The target is a type 11 methyltransferase from Sulfolobaceae: MEVRVTDEELKVVYDDIPKSYDRANRLMSFNQDVKWRAELVKSILTFNSSPKTVLDVASGKGELSYVFKKFKKDVEPILLDYSENMLESSLINGERVQGSFDALPFRDDVFDVVMSSFALHASDDIEKAVKEMARVSKGLVGFIAMGKPDSKVKRLYLGIYLHFIMPYISFLAGGRPRDYKFIFYIFKKLYPNSFYKSLFSKLLQVMIYKEKSLNLFYFVIGNKLQKRS

The starting binder is a nanobody: DVQLVESGGGSVQAGGSLRLSCAASGRIDSNYYIAWFRQAPGKEREFVVAIDWSGGNTSYADSVKGRFTISVDNAKDTVYLQMNSLKPEDTAVYYCAADDNFNVRPGGWDYWGLGTQVTVSS

The predicted pose of the binder on its target:
């Protein structure tokens, strides 16, 4: 049976959700962002039920860590983001570290869990970013990020949505369409998901791989590869 | 709908080899994974190996690495599991499974075959 988030678990997260929780990912994910973050956390916890040290890479305001703490209140994830402003607006009180995905400022084998949500697609070198996540992890790495469907029909549909529809809906809801422009730019330069499936299988012992929302997102949980065979 | 039929099971002495086949029919595309799971008496079903339908990505359980090899024949819609250097602890019913998600846990798979018995004598 695939790990699923129950309605009761989602209600706990939603009932306390802060107003400042990121809305851009809400639109991009068709309102599934919180559910998918909860699913990522719950899936991680099925492979390590009692992590002591957790790193949230490209944390933004700590949205993933906020959800993590709903499942494990006594663990304070460390938040890493390049943006000082995002770290200052953090949803949780955990330690904050300014840094880049490509060169995490930590030693090898520090964290029981290294996780990231809705961010790795913005990396210029996702291979290097995932290698760094694996390097600092003692074992578990988990992430969800935007990809690109292998189907050309789905790419066309999603391209229209990301380029025209999503910014327009944002404008009607009081946002600025300009703030969403870069998402389509990222989408255009991404490889198809089959490329990422192959890449992650080389970098990790993949334990879960799945795609969501017309294959717009990939969801990955893996173990660090053993140094000796 | 995806339908899976296993074959090739049987009895063999320790150190021997067997080749299992999983014939797949129905709606399978490049997004699908095919996996082998096995279940020994009194134990939980456990992951053995998976491959995506395109044949590019494989994942092996540590207990079978170097001994088992999975492959896909897209022309015959069949997945093969070559099992070499068999040990008595490999004795189990082997199940073929398919899904458009990959998960090392059996609960992450929608389609299952009926299984084929593999017995390894010491």
């Amino acid at each position: 049976m695939e790990v699923r988030v129950t309605d009761e678990e989602l209600k706990v997260v939603y009932d306390d959700i802060p107003k400042s929780y990121d809305r851009a990912n809400r639109l991009m994910s068709f309102n599934q962002d919180v559910k998918w973050r909860a699913e990522l956390v719950k899936s991680i916890l099925t492979f390590n039920s009692s992590p002591k040290t957790v790193l949230d890479v490209a944390s933004g305001k700590g949205e993933l860590s906020y959800v993590f703490k709903k499942f494990k209140k006594d663990v304070e994830p460390i938040l890493l983001d390049y943006s000082e402003n995002m770290l200052e607006s953090s949803l949780i009180n955990g330690e904050r570290v300014q840094g880049s995905f490509d060169a995490l400022p930590f030693r090898d084998d520090v964290f029981d869990v290294v996780m990231s949500s809705f961010a790795l697609h913005a990396s210029d070198d996702i291979e290097k970013a995932v290698k760094e996540m694996a390097r600092v992890s003692k074992g578990l790495v988990g992430f969800i990020a935007m990809g690109k469907p292998d189907s050309k029909v789905k790419r066309l549909y999603l391209g229209i949505y990301l380029h025209f529809i999503m910014p327009y809906i944002s404008f009607l809801a009081g946002g600025r369409p300009r703030d969403y422009k870069f998402i389509f730019y990222i989408f255009k330069k991404l490889y198809p998901n089959s490329f990422y499936k192959s890449l992650f299988s080389k970098l990790l012992q993949v334990m879960i791989y799945k795609e969501k929302s017309l294959n717009l997102f990939y969801f990955v949980i893996g173990n660090k590869l053993q140094k000796r065979s | 709908d995806v339908q899976l039929v296993e074959s090739g099971g049987g009895s063999v002495q320790a150190g021997g080899s067997l080749r299992l086949s999983c014939a797949a029919s129905g709606r399978i595309d490049s997004n699908y994974y095919i996996a082998w799971f096995r279940q020994a008496p009194g134990k939980e079903r456990e992951f053995v190996v998976a491959i995506d339908w395109s044949g590019g990505n494989t994942s092996y359980a540590d207990s079978v690495k170097g001994r088992f090899t999975i492959s896909v024949d897209n022309a015959k819609d069949t997945v093969y599991l070559q099992m070499n250097s068999l040990k008595p602890e490999d004795t189990a019913v082997y199940y073929c499974a398919a899904d458009d998600n990959f998960n090392v846990r059996p609960g992450g798979w929608d389609y299952w075959g009926l299984g084929t018995q593999v017995t390894v004598s010491s």

The target site centres on a strand, Q205 to E211, with helical residues T46, F47, K197, S198 and S201 nearby. Of the nanobody's three binding loops, CDR3 lies along the strand and reaches T46 and F47, CDR1 meets K197, and CDR2 meets S198 and S201. Numbering is sequential along each chain and follows no antibody scheme.

All structures and binding effects here are computed, with no experimental measurement behind them. Each candidate is made from and compared with the template, the best design so far.

## Candidate 1

What do N103I, V104M, R105V and G107V do to CDR3?

Prediction: Computed binding goes down sharply. In the template, N103 rests against target I208, V104 against F47 and M207, and R105 hydrogen-bonds to T46. The candidate cannot be placed reliably, so its contacts are unknown. Valine cannot make arginine's side-chain hydrogen bonds, but any of the four mutations could be responsible.

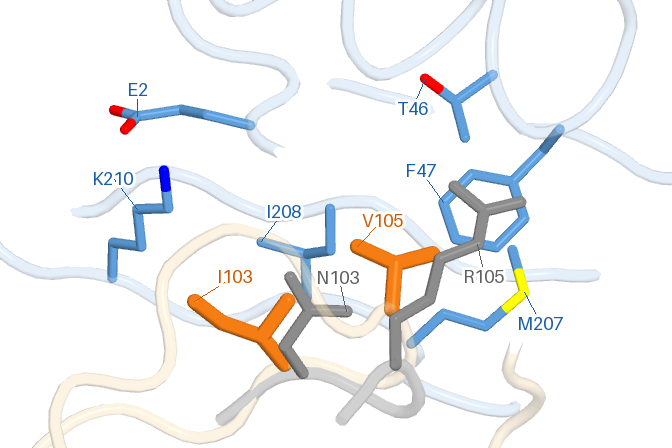
R105V and N103I near target T46, F47 and I208, with old side chains gray, new ones orange and target residues blue. Throughout, dashed lines are the polar contacts of just the one model drawn; the discussion ignores those that don't recur across predictions.

## Candidate 2

How does the binder fare with S30T in CDR1 and G107S in CDR3?

Prediction: It ranks worse. Binder position 30 has no lasting contact as either residue. G107 grazes target M1 and E2, whereas serine does not, and binder Y33 loses its contact with target K197. The loops may shift, though the cause is unclear.

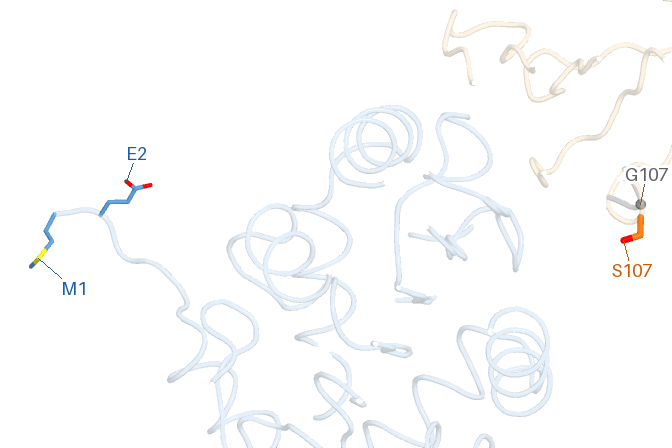
G107S beside target M1 and E2.

## Candidate 3

What follows from N31D, Y33S, N57Q and N101H, spread over all three loops?

Prediction: Predicted affinity decreases greatly, and no dependable binding arrangement emerges. The template's Y33 lies against target K197, N57 against S198 and S201, and N101 against K210, while N31 is peripheral. Losing the ring at 33 is one plausible cost.

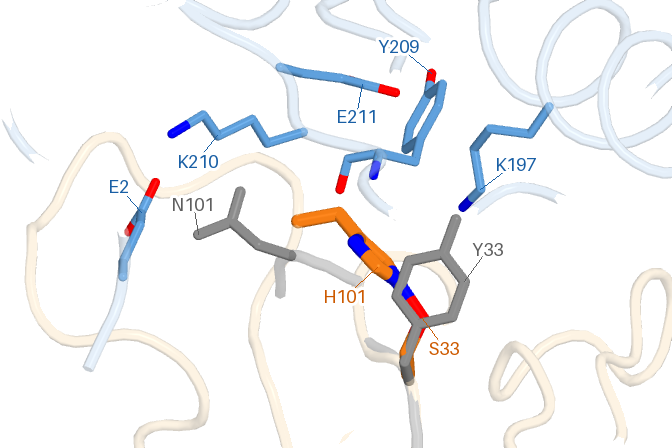
N101H and Y33S, overlaid on the template's pose, near target K197, Y209 and K210.

## Candidate 4

What is the effect of F102L and N103S in CDR3?

Prediction: This candidate is far inferior by the score. Binder F102 covers target V206, M207 and I208 and forms a backbone hydrogen bond with Y209, while N103 also contacts I208. Both replacements are smaller and may cover the strand poorly, though their placement is uncertain.

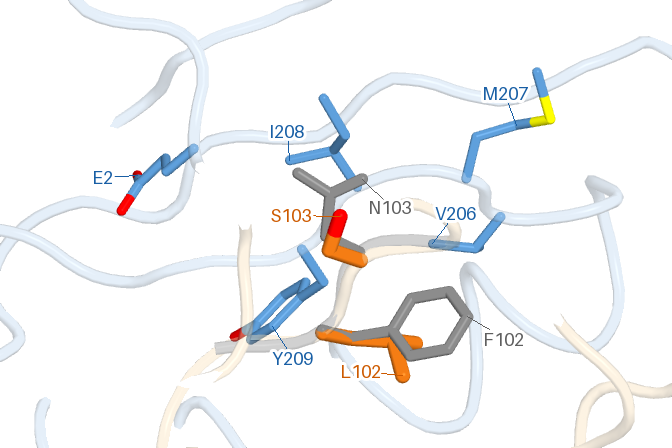
F102L and N103S, overlaid on the template's pose, along target V206 to Y209.

## Candidate 5

How do two isoleucines in CDR3, F102I and V104I, compare?

Prediction: Predicted binding is greatly reduced, with no reliable complex. The template's F102 and V104 pair backbone to backbone with target Y209 and M207. Isoleucine is hydrophobic and generally suits strands, so the loss suggests that shape matters at one or both positions.

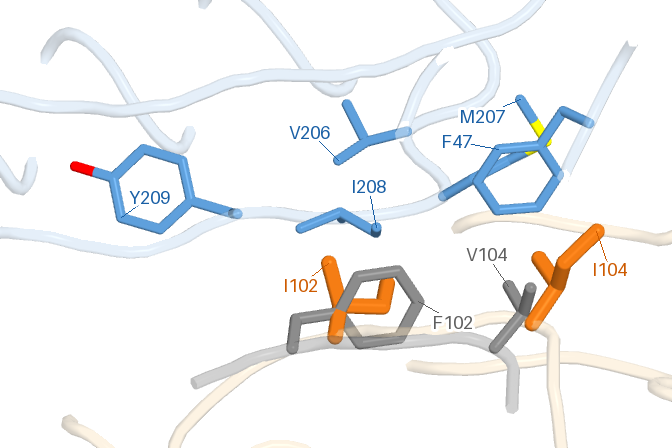
F102I and V104I with target F47 and V206 to Y209.

## Candidate 6

What happens with G56V and N57F in CDR2?

Prediction: Computed binding goes up sharply, and this becomes the template. Binder N57 lies against target S198 and S201, whereas F57 spans K197, S201 and V206. V56 adds light contact with S194, K197, S198 and S201, and the unchanged binder D52 gains a salt bridge to K197. The ring plausibly fills a nonpolar space between helix and strand, although neither mutation is tested alone.

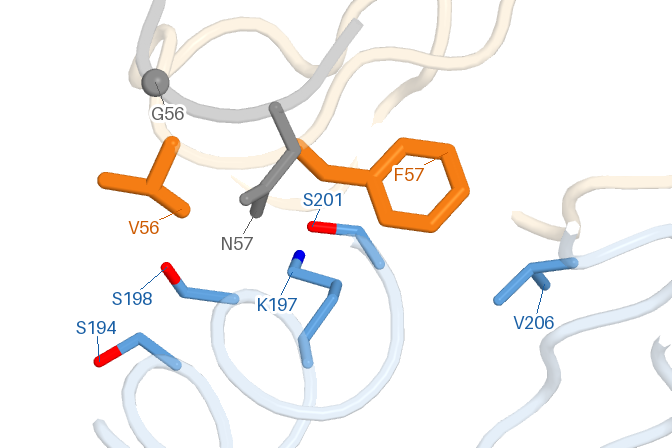
N57F and G56V with target S194, K197, S198, S201 and V206.

## Candidate 7

Where do Y33R, V56N, F57S and V104L, across the three loops, leave the binder?

Prediction: It ranks far worse, and its position on the target is unresolved. The mutations remove two rings that flank target K197, including Y33 with its hydrogen bond, and arginine may repel that lysine. Leucine could also fit less neatly than binder V104 against target F47 and M207.

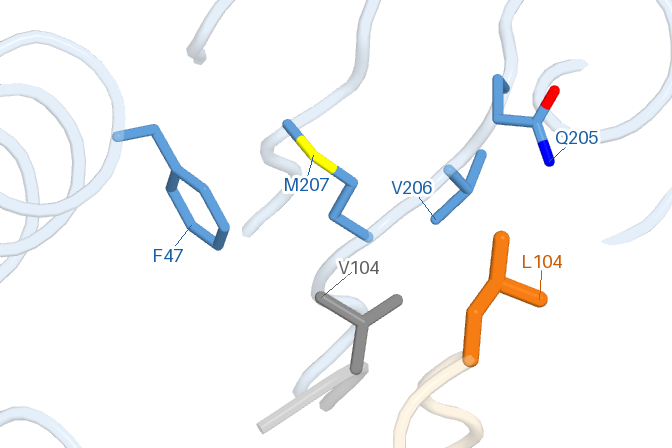
V104L near target F47 and Q205 to M207.

## Candidate 8

What comes of V56W in CDR2 with N101E in CDR3?

Prediction: Predicted affinity decreases steeply. In the template, V56 skims the target helix around S198 and N101 leans on target K210. Glutamate might pair with K210, but target E211 is adjacent, and tryptophan may crowd the helix. Without a trustworthy structure, these remain guesses.

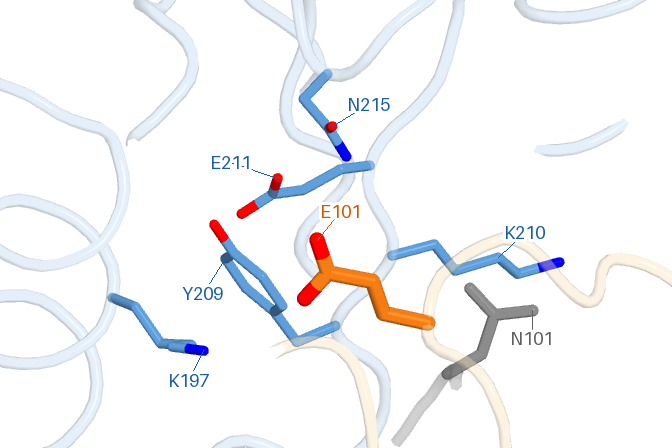
N101E, overlaid on the template's pose, near target Y209, K210 and E211.

## Candidate 9

How do N31D and Y33F in CDR1 combine with N101G and R105L in CDR3?

Prediction: The candidate is superior by the score, and all four mutations enter the template. Binder F33 gives up tyrosine's hydrogen bond to target K197 but stays against it and adds Y209. L105 keeps target F47 while losing T46, and G101 only brushes Y209 and K210. D31 sits near the like charges of target D150 and E211. Better nonpolar contact may outweigh these apparent costs, but the contributions cannot be separated.

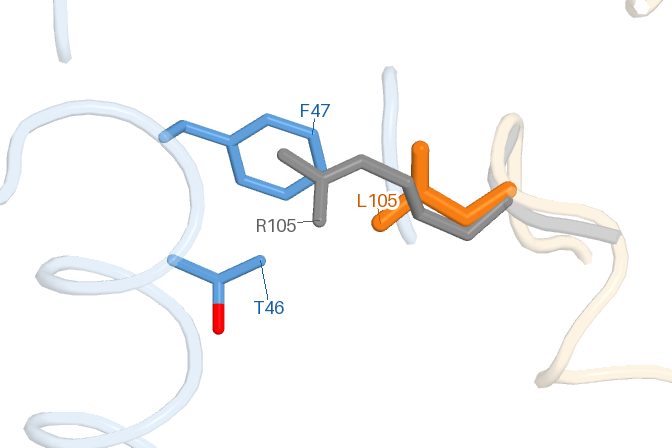
R105L beside target T46 and F47.

## Candidate 10

What results from V56G in CDR2 plus F102Y, N103S and L105R in CDR3?

Prediction: Computed binding goes far down, leaving no credible placement. The template's V56 contacts target S198, L105 contacts F47, and F102 and N103 lie along the strand. Because G56 and R105 are compatible with the starting complex, suspicion falls more on F102Y and N103S.

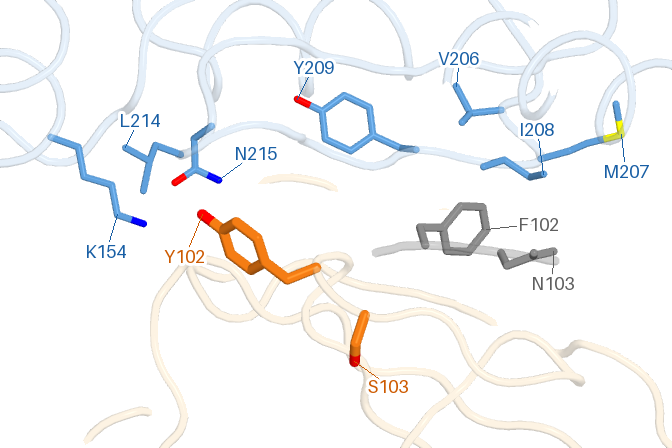
F102Y and N103S, overlaid on the template's pose, along target V206 to Y209.

## Candidate 11

What do S54G in CDR2 and G101S in CDR3 bring?

Prediction: Predicted binding is essentially unchanged, and the template stays. Binder position 54 loses a faint contact with target K197, while S101 settles against K210. Either both effects are small or they cancel.

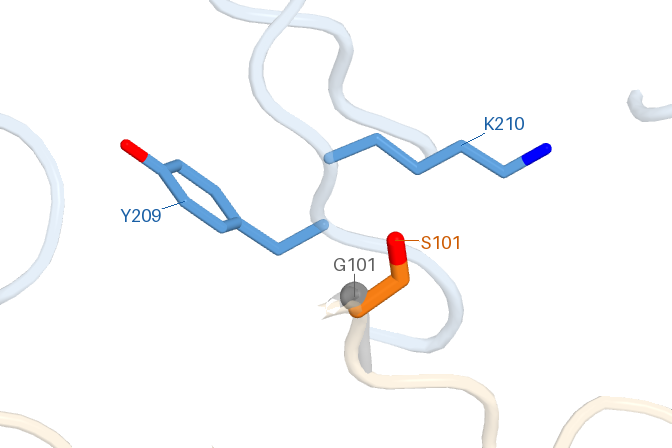
G101S next to target Y209 and K210.

## Candidate 12

How does CDR3 respond to N103Q and L105D?

Prediction: The candidate ranks about level and is not carried forward. Binder Q103 preserves the contact with target I208. D105 leaves target F47 and hydrogen-bonds to the backbone of M1. Elsewhere, binder K65 gains a hydrogen bond to target Q205, and F102 adds contact with Y209. These gains may offset the lost F47 contact.

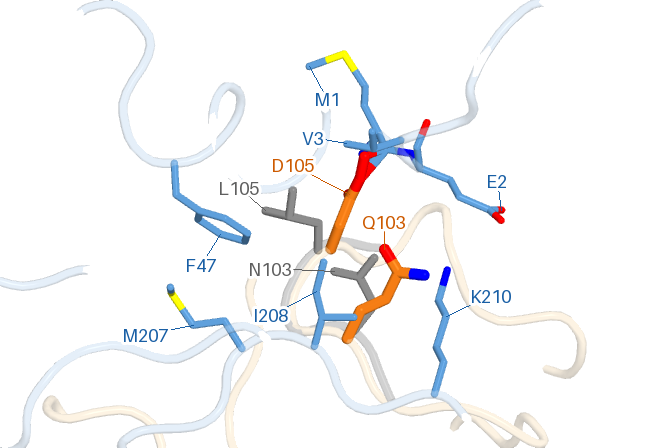
N103Q and L105D with target M1, F47 and I208.

## Candidate 13

What is the outcome of D31E, F57Y, F102Y and V104Q, across the three loops?

Prediction: This candidate is far inferior by the score and has no well-defined complex. E31 retains the charge that lies near target D150 and E211 in the template. The other mutations add polar groups where binder F57, F102 and V104 meet nonpolar target residues such as V206, M207 and F47. Burying those groups without partners could be costly.

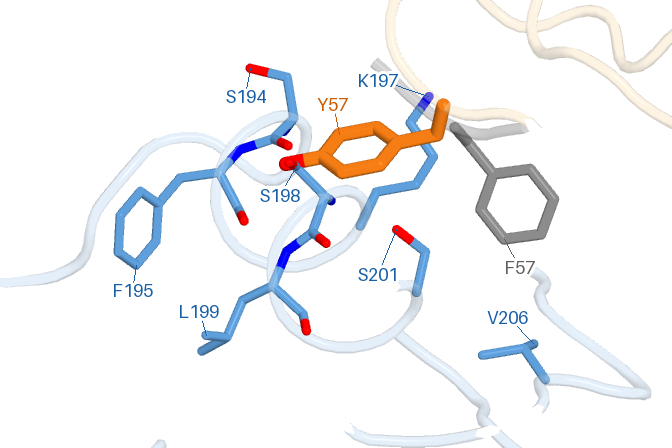
F57Y, overlaid on the template's pose, near target K197, S201 and V206.

## Candidate 14

How do D52E in CDR2 and V104D in CDR3 perform?

Prediction: Predicted affinity decreases greatly, and the new contacts cannot be determined. Lengthening binder D52 may disturb its salt bridge with target K197, while V104D would put a charge against the hydrophobic F47 and M207. Either could account for the loss.

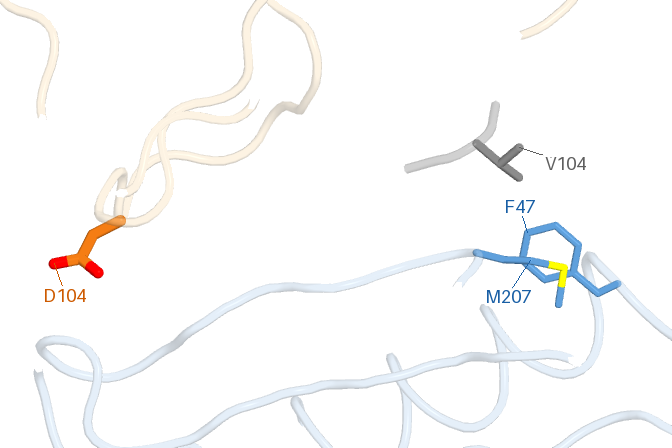
V104D, overlaid on the template's pose, beside target F47 and M207.

## What the target favors

The best design is candidate 9, which ranks far better than the start: DVQLVESGGGSVQAGGSLRLSCAASGRIDSDYFIAWFRQAPGKEREFVVAIDWSGVFTSYADSVKGRFTISVDNAKDTVYLQMNSLKPEDTAVYYCAADDGFNVLPGGWDYWGLGTQVTVSS

It carries N31D, Y33F, G56V, N57F, N101G and R105L, and its interface is predicted with confidence.

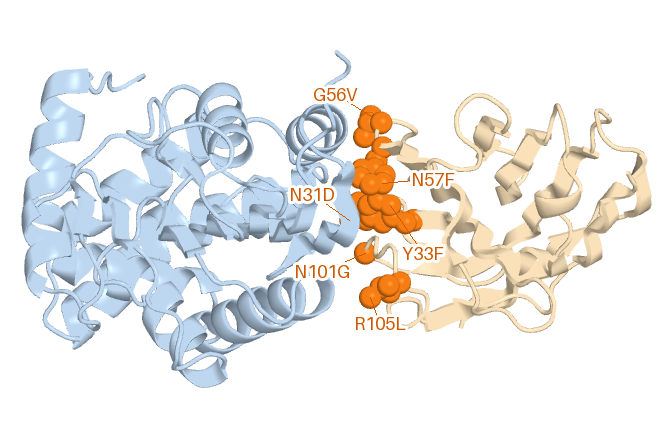
The final complex, with the target pale blue, the binder pale orange and side chains that differ from the start as orange spheres.

The predictions favor a CDR3 that pairs its backbone with the target strand, with phenylalanine at binder position 102 over V206 to I208 and valine at 104 against F47 and M207. Every candidate altering either ranks far worse, though always alongside other mutations. Between them, asparagine or glutamine at 103 maintains contact with target I208.

Around target K197, the favored combination is binder F33 and F57, a salt bridge from D52, and valine at 56 against the helix. Binder positions 101 and 105 appear more permissive, with glycine or serine at the first and leucine or aspartate at the second in comparably ranked designs.

On this evidence, the predictions argue against reshaping binder positions 102 and 104 or making them polar, shrinking 103 to serine, and removing the rings at 33 and 57.